# Designing a minibinder against a STAS domain protein

The site on this STAS domain-containing protein from Pseudomonadota mixes hydrophobic helical surface with exposed arginine and lysine side chains. A binder has to cover the nonpolar parts without burying charges that it cannot pair.

Target sequence: MNGKNAQMFEIQLGPSGEVVMAGRLDATQCDGALRFLEAVAAPRVIDLARLEYIASSGLRVFLLTQKRVRGSGAGLRLINVPPQIHDIFRYAGFDRIIDMSRAAG

Starting minibinder: MDREELRRRFFEEARRLLEEGFRRFAPGLSPEQRAERERRAAEVAERVARLADSLEVAITYYRRALVFVLGGDEEMVEEVLGDLRELRDRRRRQ

The two are predicted to dock like this:
């Protein structure tokens, strides 16, 4: 991302009730993403197919959401995780505490 | 493994993990920013070493904390260390 156009971060509900994230989840977007997920009743699946970037601090969104969802007896699942995003989760060991599957590839 | 050997092996690995973390997640820090992150990372490593009961646990939680140390997110560093403390407390109850 050599200073070219950063894609806007977007987060929304998909047609099946999954949460869809796209673009760049940087440090400035984290509070908004967390607020969105807090407003969603029982977020269980997050589709990351179009997520292009996550700042190291952006992992807080997933960690805090997982802890909240587990507190209510459910589990968070990340699907279509792009390889570069998956590598970030693996470095931090979050793939051992959050259920996730990689994008086909 | 006794506590002294655990600490010694952990701090050897912690140095490597920190360098890898800088290369992967924070290549653009100024020298002053890097030094500050290194100092904070050392403080976190000491806390992990005191809380963890095995090398595997120490390494796991230090890696988790490092992504937040390198991003300067102190609230999340404390969250990760709190998780480690909770893990230790559960294991002592069992």
């Amino acid at each position: 991302m050599n200073g070219k156009n950063a894609q806007m971060f977007e987060i929304q509900l998909g047609p099946s009730g999954e949460v869809v994230m796209a673009g760049r989840l940087d440090a400035t977007q984290c509070d908004g993403a967390l607020r969105f997920l807090e407003a969603v009743a029982a977020p269980r699946v997050i589709d990351l197919a179009r997520l292009e970037y996550i700042a190291s601090s952006g992992l807080r969104v997933f960690l805090l959401t997982q802890k909240r969802v587990r507190g209510s007896g459910a589990g968070l699942r990340l699907i279509n995780v792009p390889p570069q995003i998956h590598d970030i989760f693996r470095y931090a060991g979050f793939d051992r505490i959050i259920d996730m599957s990689r994008a086909a590839g | 493994m006794d506590r002294e050997e655990l600490r010694r092996r952990f701090f050897e690995e912690a140095r490597r993990l920190l360098e890898e973390g800088f290369r992967r997640f924070a290549p653009g820090l100024s020298p002053e920013q890097r030094a500050e992150r290194e100092r904070r990372a050392a403080e976190v490593a000491e806390r992990v070493a005191r809380l963890a009961d095995s090398l595997e646990v120490a390494i796991t939680y230090y890696r988790r904390a490092l992504v937040f140390v390198l991003g300067g997110d102190e609230e999340m560093v404390e969250e990760v260390l709190g998780d480690l403390r909770e893990l230790r407390d559960r294991r002592r109850r069992q």

All structures and outcomes here come from computer prediction, and none has been checked by experiment.

At the start, binder L17, E20, R24 and F25 in helix 1 gather around target Y91. In binder helix 3, R63, R64, V67 and F68 span the surface from target S56 to I97. Binder M76 lies on the target helix bearing R60, L63 and L64, while binder D73 pairs with target R60, and binder E79 and D83 with target K67. Each variant is compared with the baseline, the best design up to that point.

## F25A and E79N

Together, F25A and E79N make the modelled interaction much weaker. No reliable pose emerges, so only the old contacts can be read. Alanine removes the ring that lies against target S56, I88 and Y91, and asparagine removes the charge paired with target K67. Either loss could be responsible.

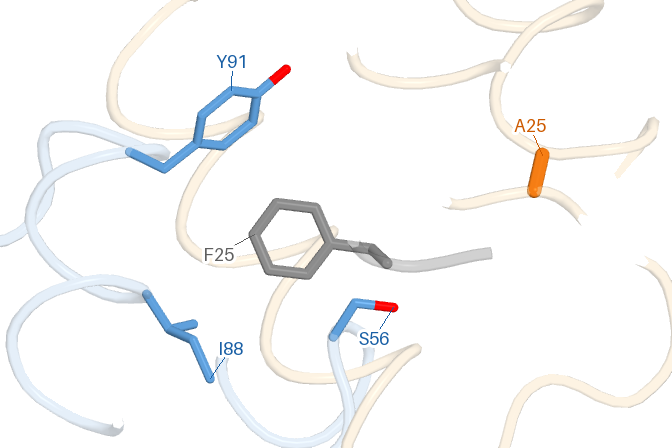
F25A is laid onto the baseline pose near target S56, I88 and Y91, with the old side chain gray, the new one orange and target residues blue. In every panel, a dashed line is a polar contact in that particular model; the discussion ignores those that don't recur across predictions.

## F25R and F68L

The pairing of F25R with F68L is computed to be highly unfavorable, and its placement is uncertain. Arginine brings charge to the ring's position beside target I88, while leucine replaces the ring touching target S57, L59, R60 and F94. Their effects cannot be separated.

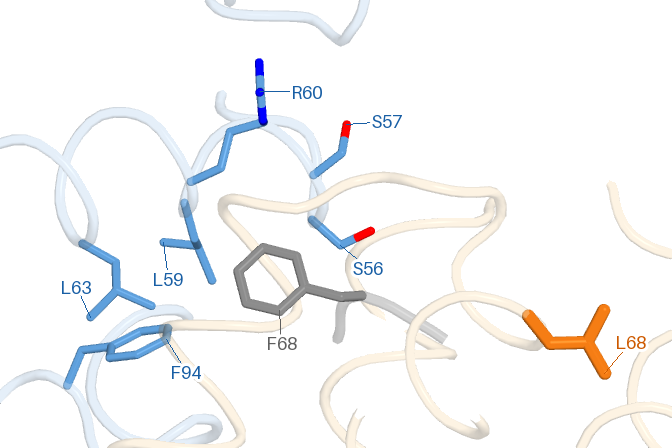
F68L is overlaid on the baseline pose near target S57, L59, R60 and F94.

## E75W and V80L

The calculation strongly disfavors E75W with V80L. Binder E75 only grazes target R60, and the tryptophan rests on target L64 instead. Position 80 remains at the fringe of target L63. Added bulk or lost charge may be costly, but these contacts do not explain so large a drop.

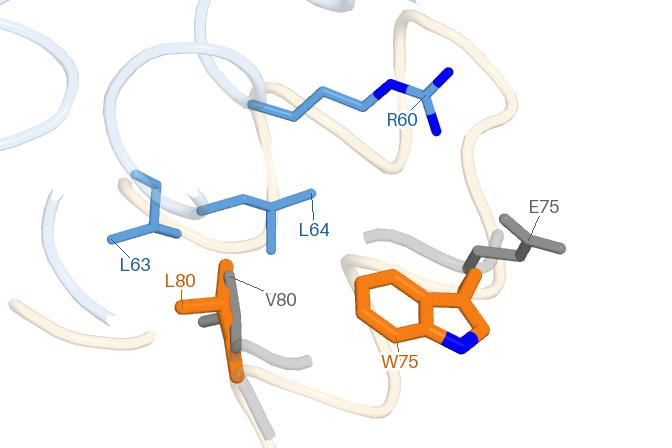
E75W and V80L are shown with target R60, L63 and L64.

## E20R

With E20R, predicted binding falls sharply and the model finds no dependable pose. The original glutamate lies against target Y91. Arginine may be repelled by the basic target surface or by the binder's own R24, one helical turn away.

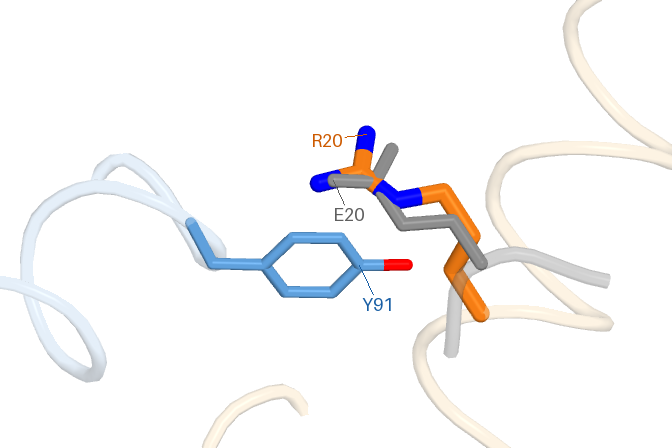
E20R is superimposed on the baseline pose beside target Y91.

## G71A

G71A makes the modelled interaction stronger and enters the baseline. Glycine only brushes target S56, whereas alanine's methyl group meets both S56 and S57. It probably fills a small gap, and it may also steady binder helix 3, since alanine favors a helix more than glycine does.

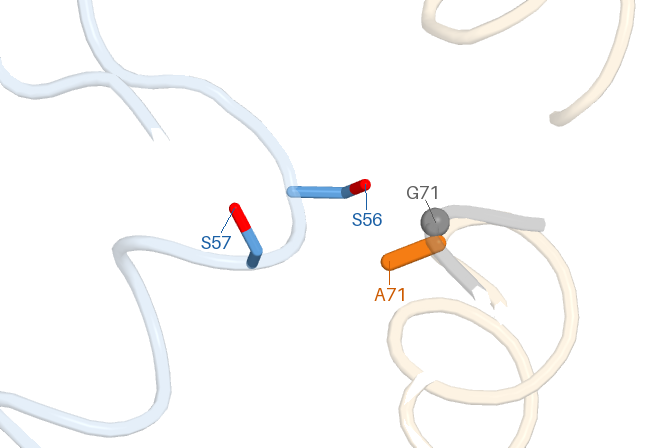
G71A is shown beside target S56 and S57.

## V80L

On its own, V80L is strongly disfavored by the calculation. Leucine makes real contact with target L63, which valine hardly reaches, and binder V67 gains packing on target S56. These gains leave the loss unexplained, though the larger side chain may crowd the binder's own helices.

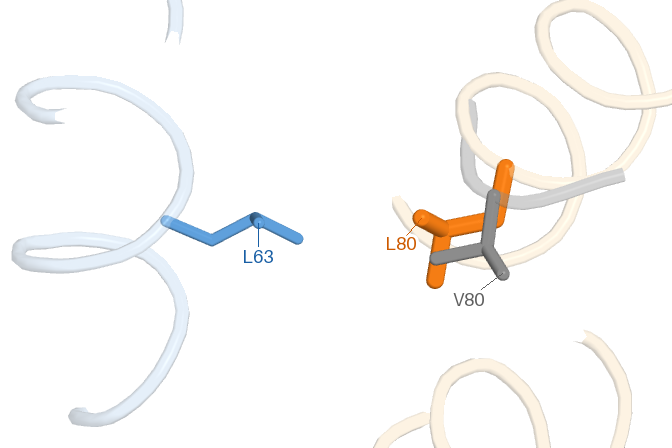
V80L is shown next to target L63.

## F25Q and E79D

Combining F25Q and E79D greatly weakens the modelled interaction. Glutamine hydrogen-bonds to target S56 and still touches Y91, but leaves I88. The shorter aspartate keeps the salt bridge to target K67 while losing L64, and binder A71 slips off target S56. Both mutations give up hydrophobic contact, which the polar bonds apparently cannot replace.

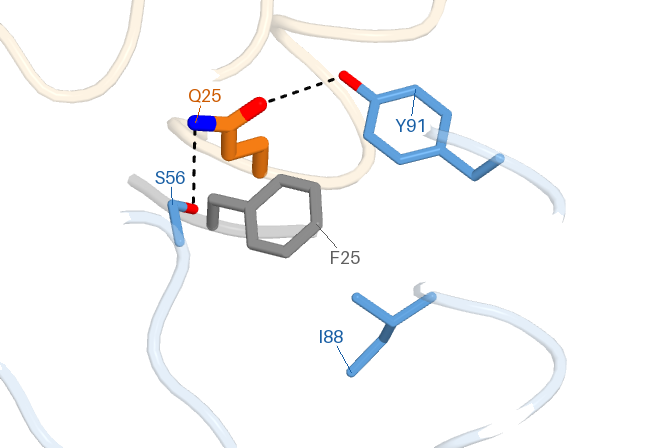
F25Q is shown with target S56, I88 and Y91.

## L66F

L66F leaves predicted binding essentially unchanged and is not kept. The ring reaches target Y91, which leucine scarcely touches, and binder L17 also gains packing there. That tyrosine is already well surrounded, so further cover may add little.

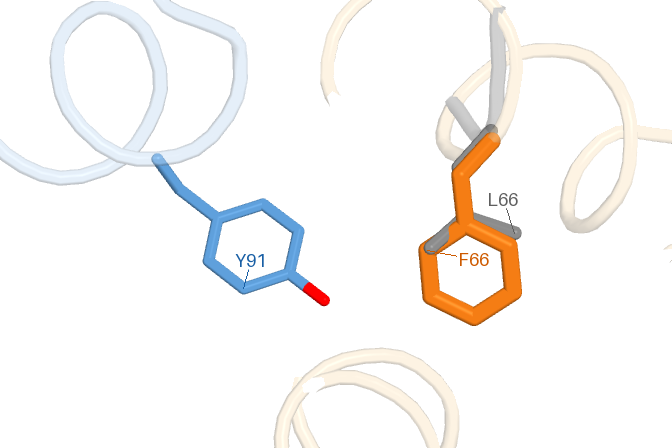
L66F is shown beside target Y91.

## A71Y and E79Y

The double mutation A71Y and E79Y is computed to be unfavorable. Binder Y71 touches the same target serines as alanine. Binder Y79 lies on target L64 and K67 without a salt bridge, though binder E86 forms one with that lysine. Binder R24 and V67 lose packing on target Y91, and binder F25 on target S56, suggesting that one or both bulky rings shift the binder.

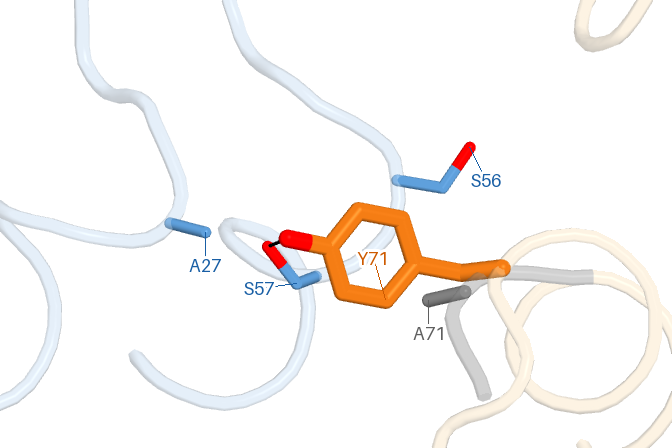
A71Y is shown with target A27, S56 and S57.

## V67P

The calculation favors V67P, which joins G71A in the baseline. Proline keeps valine's backbone hydrogen bond to target S56 and its contacts with L59, Y91 and A92, and adds packing on S56. Binder L66 gains target Y91, while binder R64 loses target F94 and binder A71 loses target S56. Proline often disrupts helices, but here its compact ring may fit the surface more closely.

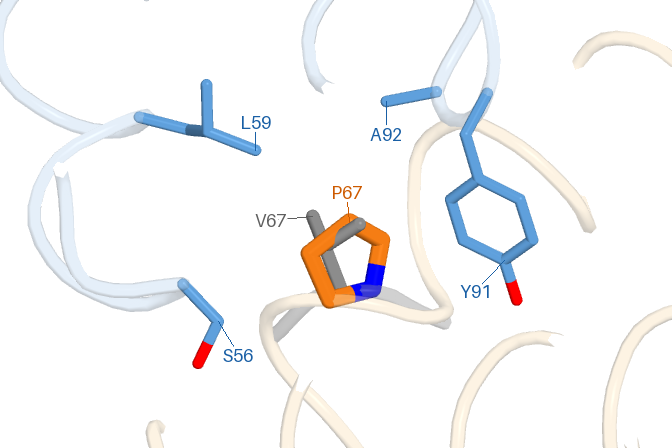
V67P is shown among target S56, L59, Y91 and A92.

## T60L

T60L has no clear effect on the modelled interaction, so the baseline stands. Threonine makes no lasting contact, while leucine reaches target G93 and R96. Binder R24 gains a salt bridge to target D87, binder R63 meets target A92, and binder R64 hydrogen-bonds to the target G93 backbone. Binder L66 and P67 both leave target Y91, which may cancel the gains.

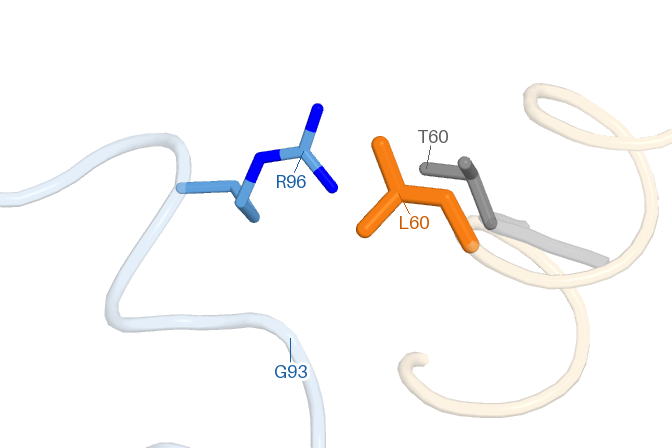
T60L is shown near target G93 and R96.

## F68Y

Predicted binding weakens with F68Y. The ring stays on target L59 and R60, and the tyrosine hydrogen-bonds to their backbone. Binder R63 gains packing on target Y91, but binder P67 loses Y91 and A92. Accommodating the hydroxyl may displace the neighboring proline.

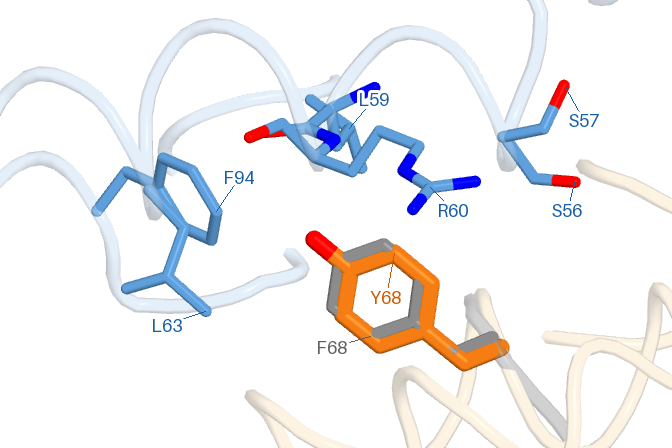
F68Y is shown with target S56, L59, R60, L63 and F94.

## D73Y

D73Y is computed to be very unfavorable. This binder loop residue trades its salt bridge to target R60 for a hydrogen bond and packing on S57 and R60. Binder E75 also loses its salt bridge to that arginine, and binder P67 its hydrogen bond to target S56. A neutral ring seems a poor substitute for acidic partners around R60.

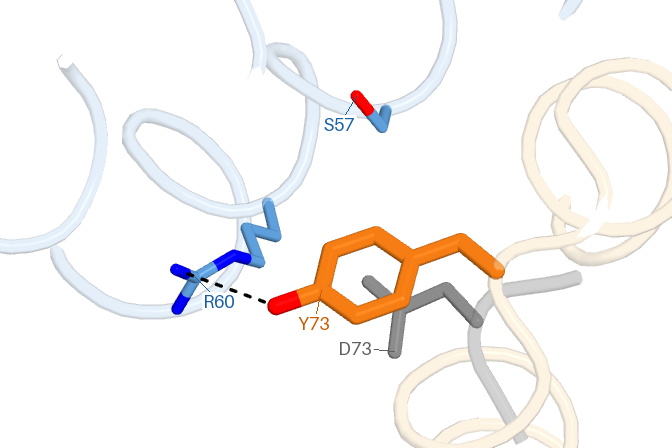
D73Y is shown beside target S57 and R60.

## E20M

The calculation is indifferent to E20M, which is not retained. Methionine lies against target Y91 as glutamate does, although binder P67 loses its contact there. Read alongside E20R, this suggests that position 20 needs no negative charge but tolerates a positive one badly.

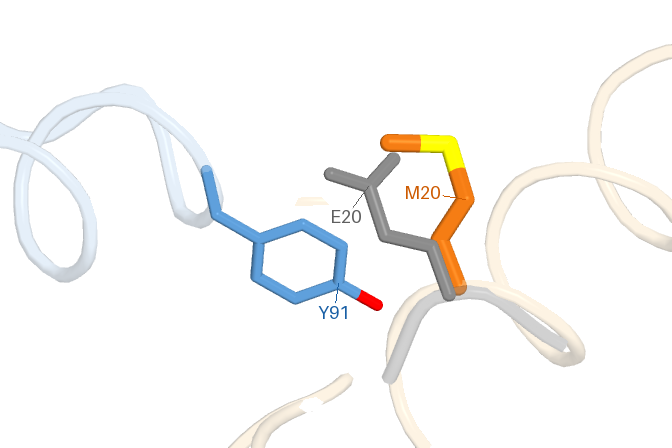
E20M is shown against target Y91.

## L17P

With L17P, the modelled interaction stays about level, and the baseline keeps leucine. Both residues hydrogen-bond to target Y91 through the backbone, presumably by the carbonyl oxygen, which may explain why the side chain matters little.

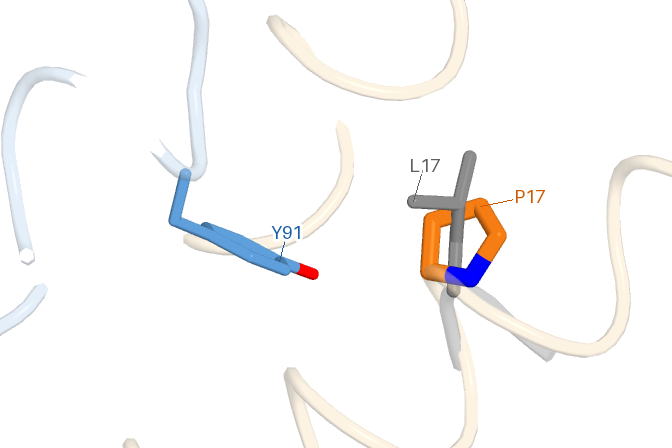
L17P is shown near target Y91.

## T60L and R64L

T60L with R64L strengthens the modelled interaction, and both are carried forward. Binder R64 touches only target I97, whereas leucine covers G93, F94 and I97 and forms a backbone-to-backbone hydrogen bond with A92. Binder L60 again meets target G93 and R96, with the same shifts at binder R24, R63, L66 and P67 as before.

Since T60L alone is neutral, R64L makes the difference in this background, although it is untested by itself. Leucine probably suits this nonpolar patch better than an arginine close to target R96.

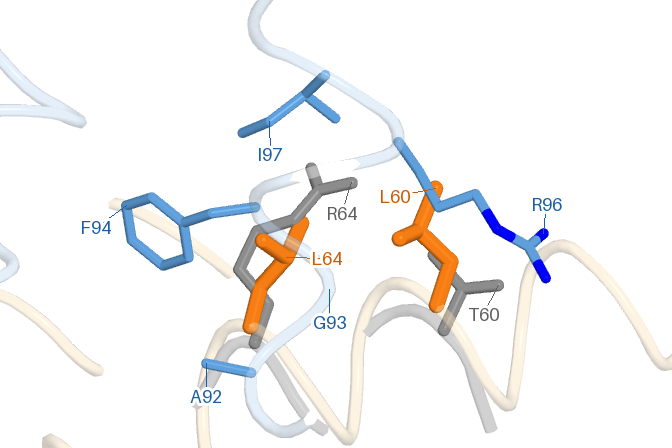
R64L and T60L are shown with target A92, G93, F94, R96 and I97.

## F68L

As a single mutation, F68L makes predicted binding much weaker. Phenylalanine sits against target L59, R60 and L63, while leucine only skims S56, R60 and L63. Binder E79 also loses target L64, though binder L60 gains target I97. Leucine appears too small to fill the ring's place.

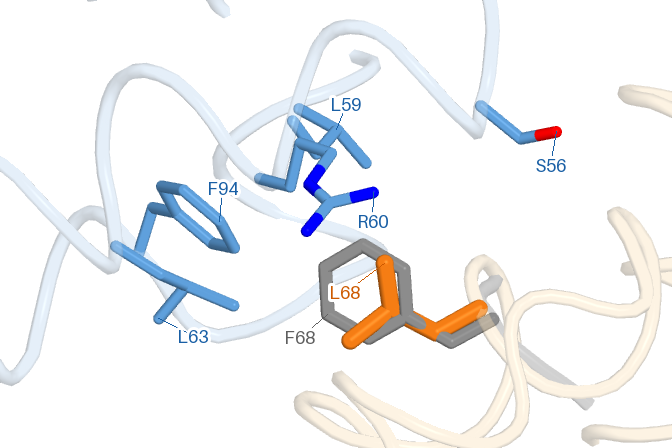
F68L is shown with target S56, L59, R60, L63 and F94.

## F25Y

F25Y is disfavored by the calculation. Tyrosine retains target S56 and Y91 but, like glutamine earlier, loses I88. Binder R63 and P67 leave target A92, and P67 also stops packing on target S56. The hydroxyl probably keeps the ring from settling against the isoleucine.

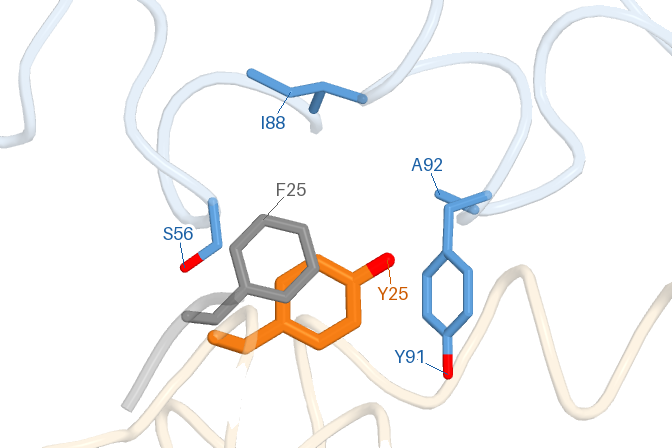
F25Y is shown with target S56, I88, Y91 and A92.

## The resulting design

The best design carries T60L, R64L, V67P and G71A. Its modelled interaction is far stronger than the starting design's, and its interface is predicted with confidence.

Final sequence: MDREELRRRFFEEARRLLEEGFRRFAPGLSPEQRAERERRAAEVAERVARLADSLEVAILYYRLALPFVLAGDEEMVEEVLGDLRELRDRRRRQ

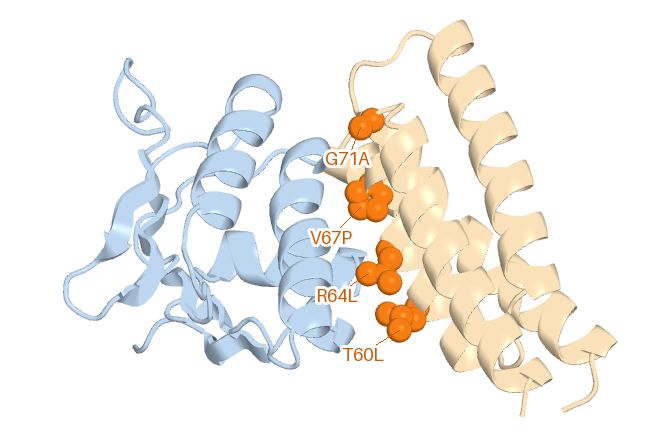
The whole complex is shown with the target pale blue, the binder pale orange and the side chains changed from the start as orange spheres.

## What the predictions favor

The predictions favor a closely fitted nonpolar center. Phenylalanine is preferred at binder position 25, against target S56, I88 and Y91, and at binder position 68, against target L59, R60 and L63. An added hydroxyl is disfavored at both, and leucine does not substitute at 68. Binder helix 3 does best with proline at 67, a small alanine at 71 and leucine at 64 over target G93, F94 and I97, tested alongside leucine at 60.

Around that center, the basic target residues are met by acids: binder D73 and E75 at target R60, and binder E79 and D83 at target K67. The evidence is clearest for D73, because E75 and E79 change only in combination with other mutations. Binder M76 covers the adjoining target leucines but is untested.

Binder positions 17, 20 and 66, around target Y91, accept some substitutions without predicted gain. The calculations argue against arginine at binder position 20, leucine at 80, and trading a nonpolar fit or the D73 salt bridge for a new hydrogen bond.